# Tuning a nanobody against a Flavobacterium DUF306 protein

The starting design is a 117-residue nanobody that sits against strands and neighbouring loops of a DUF306 domain-containing protein from Flavobacterium, mainly through CDR2 and CDR3.

Target sequence: MKKIIAIFSITAIALTGCRSAKATQPMDLLTANVWELSSINGKAVDAASNRNGLPTASFNTELKISGNGGCNTYSGSYNLNEDGGINISQIMSTKMFCEGSIENEYFKELGKVNMAKIYKNKLTLMEGVEERLVFVPKK

Starting nanobody: EVQLVESGGGLVQPGRSLTLSCAASGSISGGYLLGWYRQAPGKQRELVAAIVNGRTSYADSVKGRFTISRDNAKNSIYLQMNSLRPEDTALYYCARERLLPGDQSYWGQGTQVTVSS

All structures here are computed models, and the binding outcomes are predicted from them rather than measured. Numbering runs sequentially along each chain, without an antibody scheme.

In the binder's CDR3, Leu99 and Gly102 form backbone hydrogen bonds with target Ile118, and Glu97 makes a salt bridge with target Lys117. Binder Leu100 nestles among target Pro26, Leu80, Gly84, Ala116, Lys117 and Ile118. In CDR2, Val52 rests on target Met115 and Asn53 on target Asp83.

## L100F

What happens when binder Leu100 becomes phenylalanine? Predicted binding is sharply reduced. Leucine fits a largely nonpolar pocket, whereas this variant cannot be placed reliably on the target. The ring is probably too bulky for the space, and leucine stays.

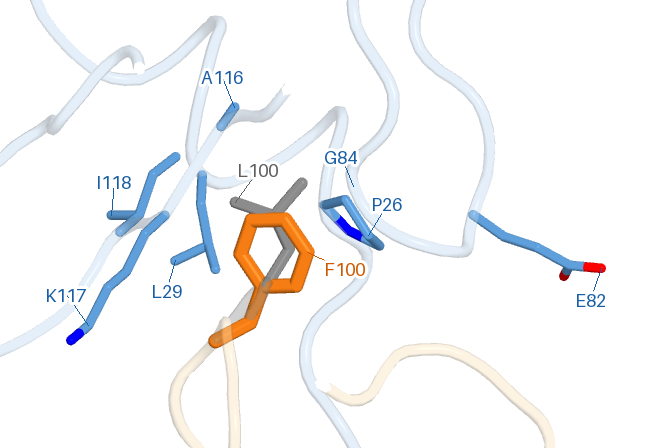
L100F is shown with the old side chain gray, the new one orange, and target residues including Pro26, Ala116 and Ile118 blue. Here and below, any dashes link polar atoms that lie close in one sampled model; the text follows the consensus of the predictions, so the two can differ.

## Y58N

How does asparagine compare with binder Tyr58? Predicted binding is essentially unchanged. Tyrosine only grazes target Val129, and asparagine is similarly marginal beside target Val129 and Glu130. Binder Asp60 gains a backbone hydrogen bond to target Glu130 without evident benefit, so the mutation is dropped.

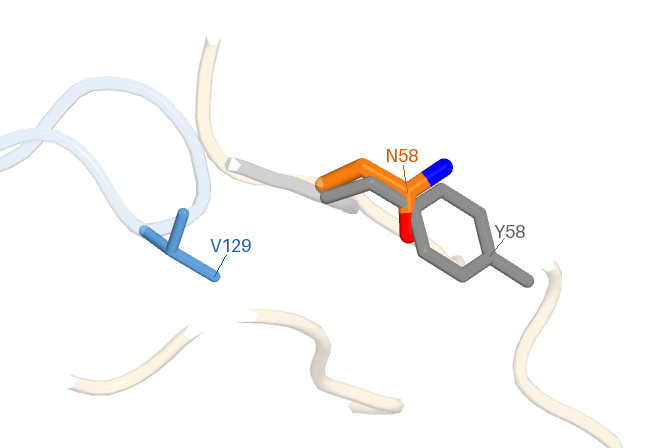
Y58N is shown beside target Val129.

## N53E and L100I

What comes of pairing glutamate at binder position 53 with isoleucine at 100? Computed binding holds about level. Glu53 adds a hydrogen bond to target Asn81 but brings a negative charge near target Asp83. Ile100 remains in the pocket, trading target Leu80 and Gly84 for Leu29. Gains and losses may cancel, and neither mutation is kept.

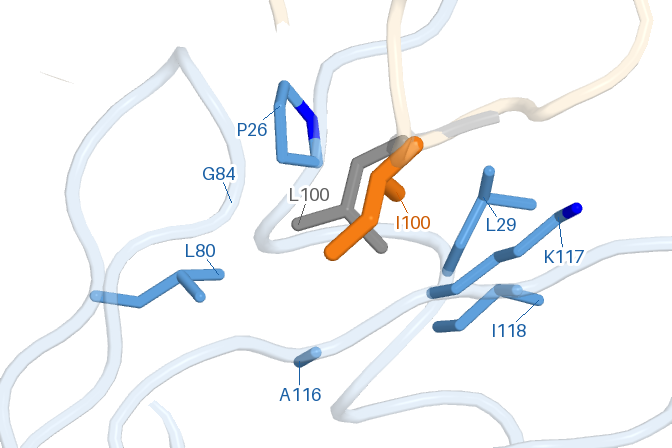
L100I is shown among target Pro26, Leu29, Leu80 and Ala116.

## A59F and L99I

How does the binder fare with phenylalanine for Ala59 and isoleucine for Leu99? Computed binding goes down steeply, and both are discarded. Ala59 lies at the fringe of target Val129 and Glu130, while Leu99 presses on target Gly84 and Lys117. The variant has no dependable modelled position. Added bulk or branching near the hydrogen-bonded backbone could be responsible, but the effects cannot be separated.

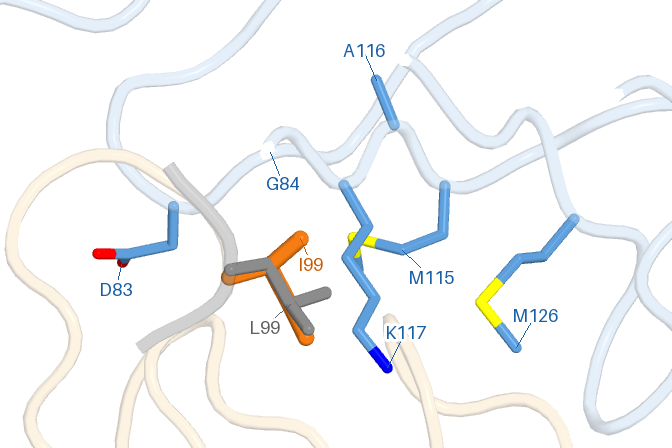
L99I is shown near target Gly84, Met115 and Lys117.

## N53R and P101L

What if binder Asn53 becomes arginine and Pro101 becomes leucine? Predicted binding is improved, making this the best design so far. Arg53 adds a salt bridge to the existing contact with target Asp83. Leu101 keeps proline's contact with target Leu29 and also reaches Thr24.

Either mutation could account for the gain, which comes despite binder Leu100 losing touch with target Lys117, and binder Asp103 with target Tyr119. Both carry forward.

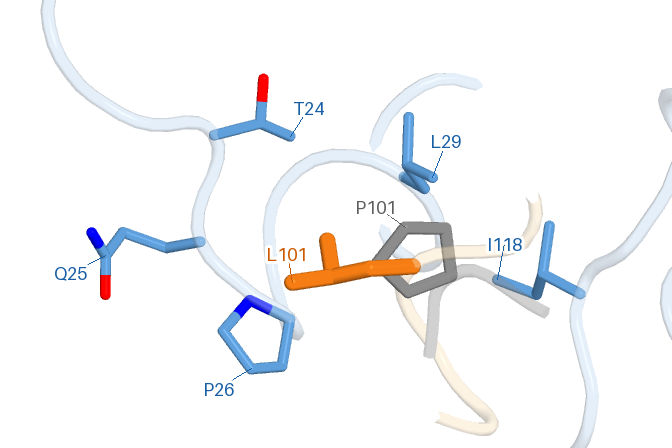
P101L is shown with target Thr24, Gln25, Pro26 and Leu29.

## L101V

What does valine do in place of the binder's new Leu101? The variant is a poorer predicted binder. Leucine lies snugly against target Thr24 and Leu29, which the shorter valine hardly reaches. Side-chain length seems to matter here, and leucine is retained.

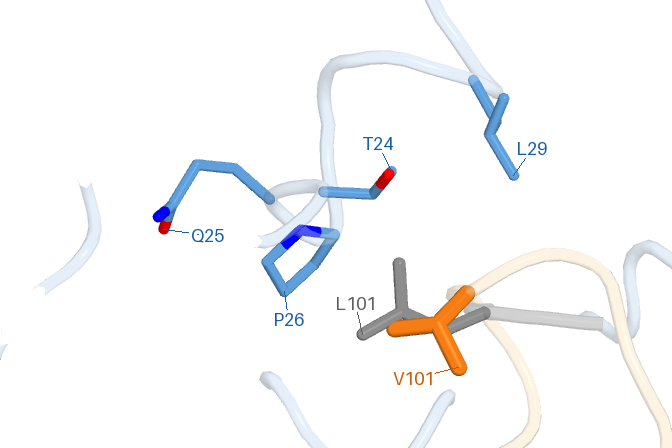
L101V is shown facing target Thr24 and Leu29.

## G31I

What follows when Gly31, in the binder's CDR1, becomes isoleucine? Computed binding goes up. Glycine only brushes target Asp83, while isoleucine settles against both Glu82 and Asp83 of that loop. Binder Trp107 also gains contact with target Tyr119. The extra buried surface plausibly explains the gain, and G31I joins the best design so far.

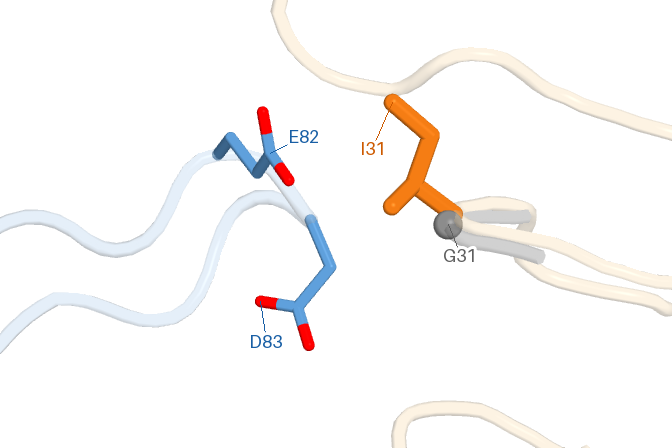
G31I is shown next to target Glu82 and Asp83.

## A50L and G102V

How do leucine for binder Ala50 and valine for Gly102 work together? Predicted binding is greatly reduced, and neither is adopted. Ala50 scarcely meets target Val129, and Gly102 bonds to the backbone of target Ile118. No trustworthy arrangement emerges for the variant. Valine may distort the backbone pairing, or leucine may crowd CDR2.

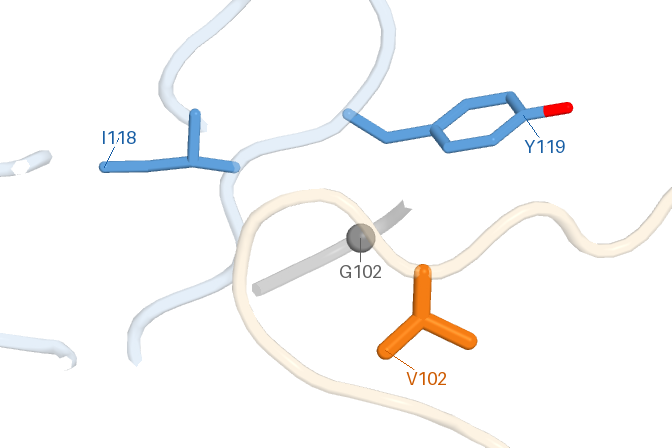
G102V is shown beside target Ile118 and Tyr119.

## L101Y

What is the effect of tyrosine at binder position 101? Predicted binding stays much the same. In the best design so far, leucine touches target Thr24, Pro26 and Leu29, and tyrosine exchanges Leu29 for Gln25. Binder Arg53 gains a salt bridge to target Glu82, and binder Leu99 meets target Met115, with no net advantage. Both side chains appear long enough for this patch, and leucine stays.

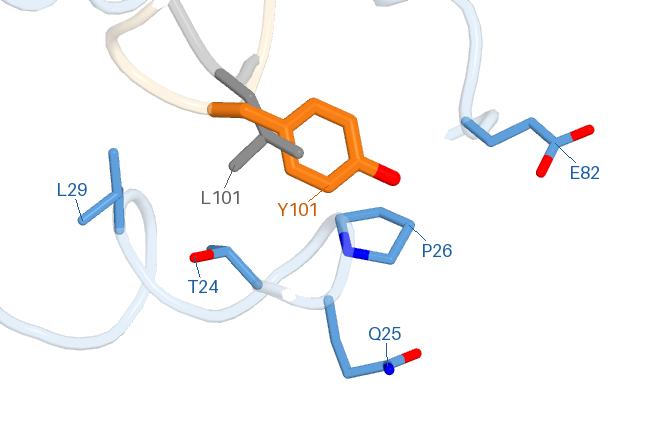
L101Y is shown against target Thr24, Gln25, Pro26 and Leu29.

## R53L

What happens when leucine replaces binder Arg53? The result is a much poorer predicted binder. Leucine still touches target Asp83, but the salt bridge is gone. A purely nonpolar group is probably a poor partner for the carboxylate at this spot, so arginine remains.

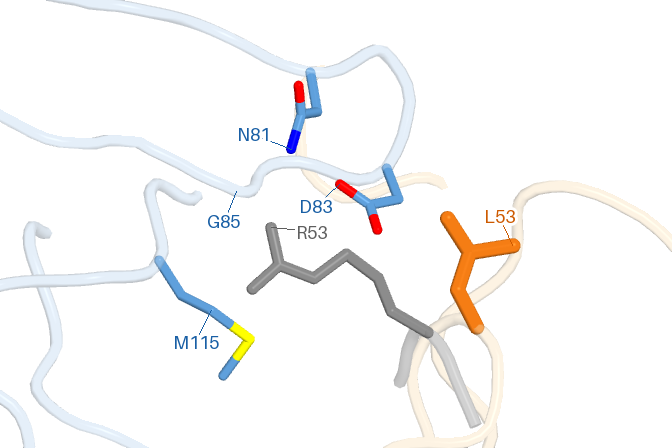
R53L is shown near target Asn81, Asp83 and Met115.

## Y58E

How does the binder respond to glutamate in place of Tyr58? Computed binding hardly moves. Both side chains only skim target Val129, which suggests, as Y58N does, that this position contributes little. Tyrosine is kept.

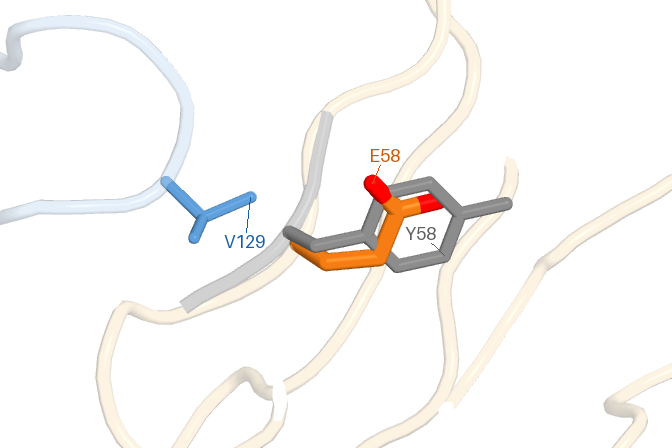
Y58E is shown alongside target Val129.

## L100F with G31I, N53R and P101L in place

What does phenylalanine at binder position 100 do in this newer background? Computed binding again goes far down. Leucine here contacts target Pro26, Leu80, Glu82, Gly84 and Ala116, while the variant's placement is too uncertain to interpret. The repeat supports a size limit in the pocket, and Leu100 stays.

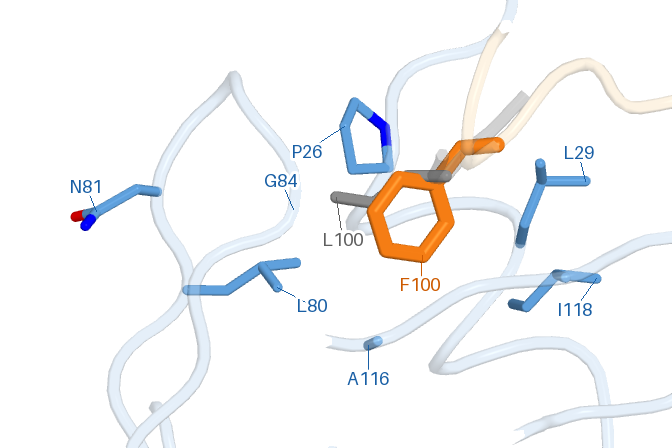
L100F is shown amid target Pro26, Leu80, Gly84 and Ala116.

## V52R

What if binder Val52 becomes arginine? This variant is a better predicted binder and becomes the best design so far. Arginine preserves valine's contact with target Met115 and adds a salt bridge to target Asp83. Its long stem and charged tip seem to suit a site where nonpolar and acidic residues adjoin. Binder Leu33 and Leu99 also come against target Met115, and binder Leu101 against target Gln25.

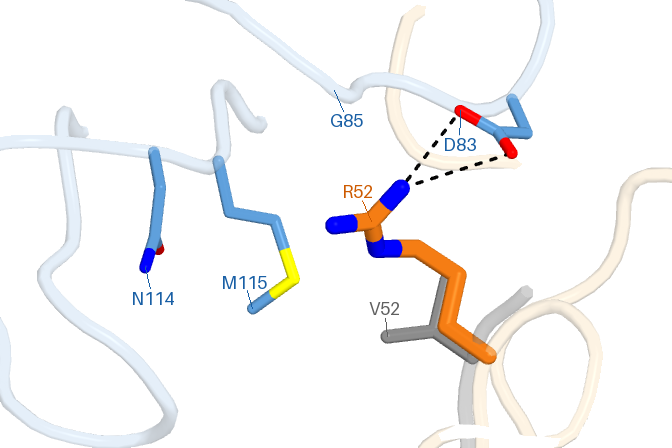
V52R is shown with target Asp83 and Met115.

## S57R

How does arginine fare in place of binder Ser57? Predicted binding is heavily reduced. Serine sits against target Gly128, and with arginine the model finds no convincing way to seat the nanobody. There may be too little room beside this loop, so serine is retained.

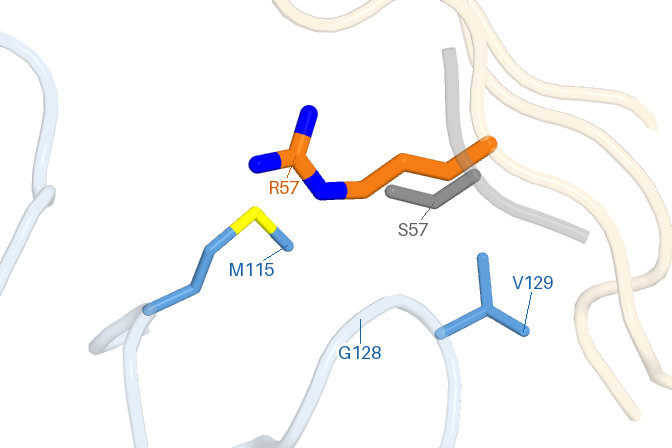
S57R is shown near target Met115, Gly128 and Val129.

## L100P

What comes of changing binder Leu100 to proline? Computed binding goes down by a wide margin, and the mutation is rejected. Leucine fills the space between target Pro26, Leu80, Gly84 and Ala116, while the variant yields no reliable complex. Proline probably underfills the pocket and may bend CDR3 away from its backbone partner.

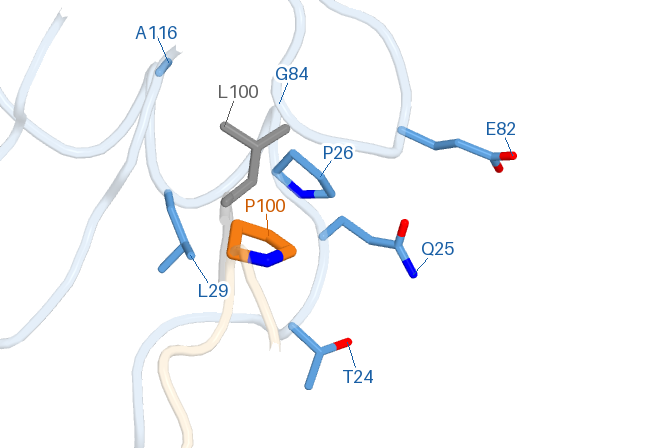
L100P is shown by target Pro26, Gly84 and Ala116.

## R53K

How does lysine compare with binder Arg53? Predicted binding is about the same, and arginine stays. Lysine keeps the contact with target Asp83 but forms no salt bridge. Set against R53L, this suggests that a nearby positive charge may be enough, although binder Arg52 now bridges to the same aspartate and could cushion the loss.

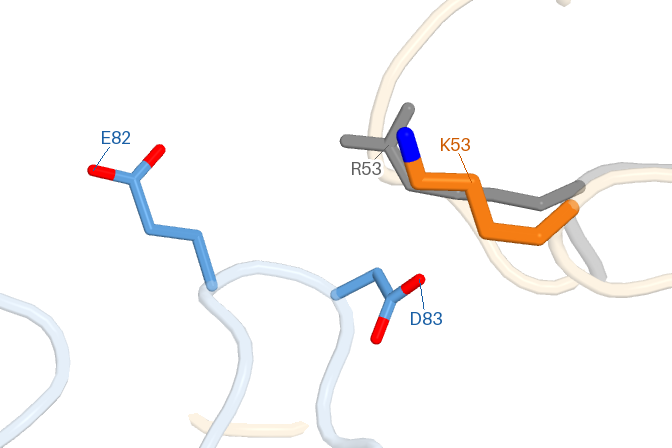
R53K is shown beside target Glu82 and Asp83.

## G31I, V52R, N53R and P101L together

The best design overall carries these four mutations and is a far better predicted binder than the start, with a confidently modelled interface.

Final nanobody: EVQLVESGGGLVQPGRSLTLSCAASGSISGIYLLGWYRQAPGKQRELVAAIRRGRTSYADSVKGRFTISRDNAKNSIYLQMNSLRPEDTALYYCARERLLLGDQSYWGQGTQVTVSS

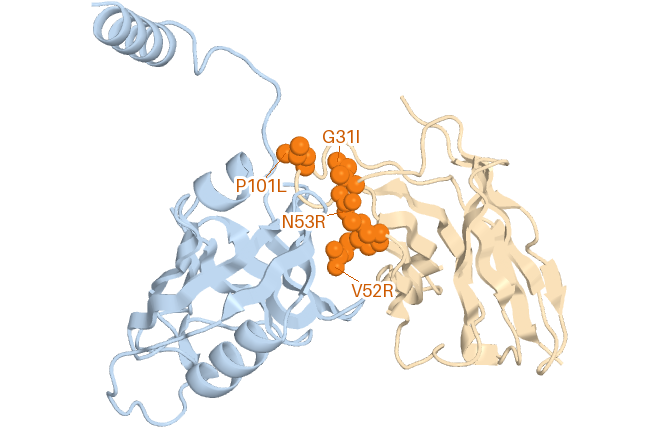
The whole final complex is shown with the target pale blue, the binder pale orange, and the side chains changed by G31I, V52R, N53R and P101L as orange spheres.

## What this target wants from a binder

The predictions favor a CDR3 anchored by backbone bonds from Leu99 and Gly102 to target Ile118, with binder Glu97 paired to target Lys117. Binder position 100 calls for a medium aliphatic side chain: leucine fits, and isoleucine appears tolerated alongside N53E. Position 101 needs the reach of leucine or tyrosine to cover the patch around target Thr24 and Pro26.

Around target Asp83, the models favor positive charge, with arginine at binder position 52 and arginine or lysine at 53, supported by isoleucine at 31. Binder position 58 seems permissive.

The changes to avoid in the binder are phenylalanine or proline at 100, valine at 101, leucine at 53 and arginine at 57. The pairs A59F with L99I and A50L with G102V also reduce predicted binding greatly, though the responsible member of each is unknown.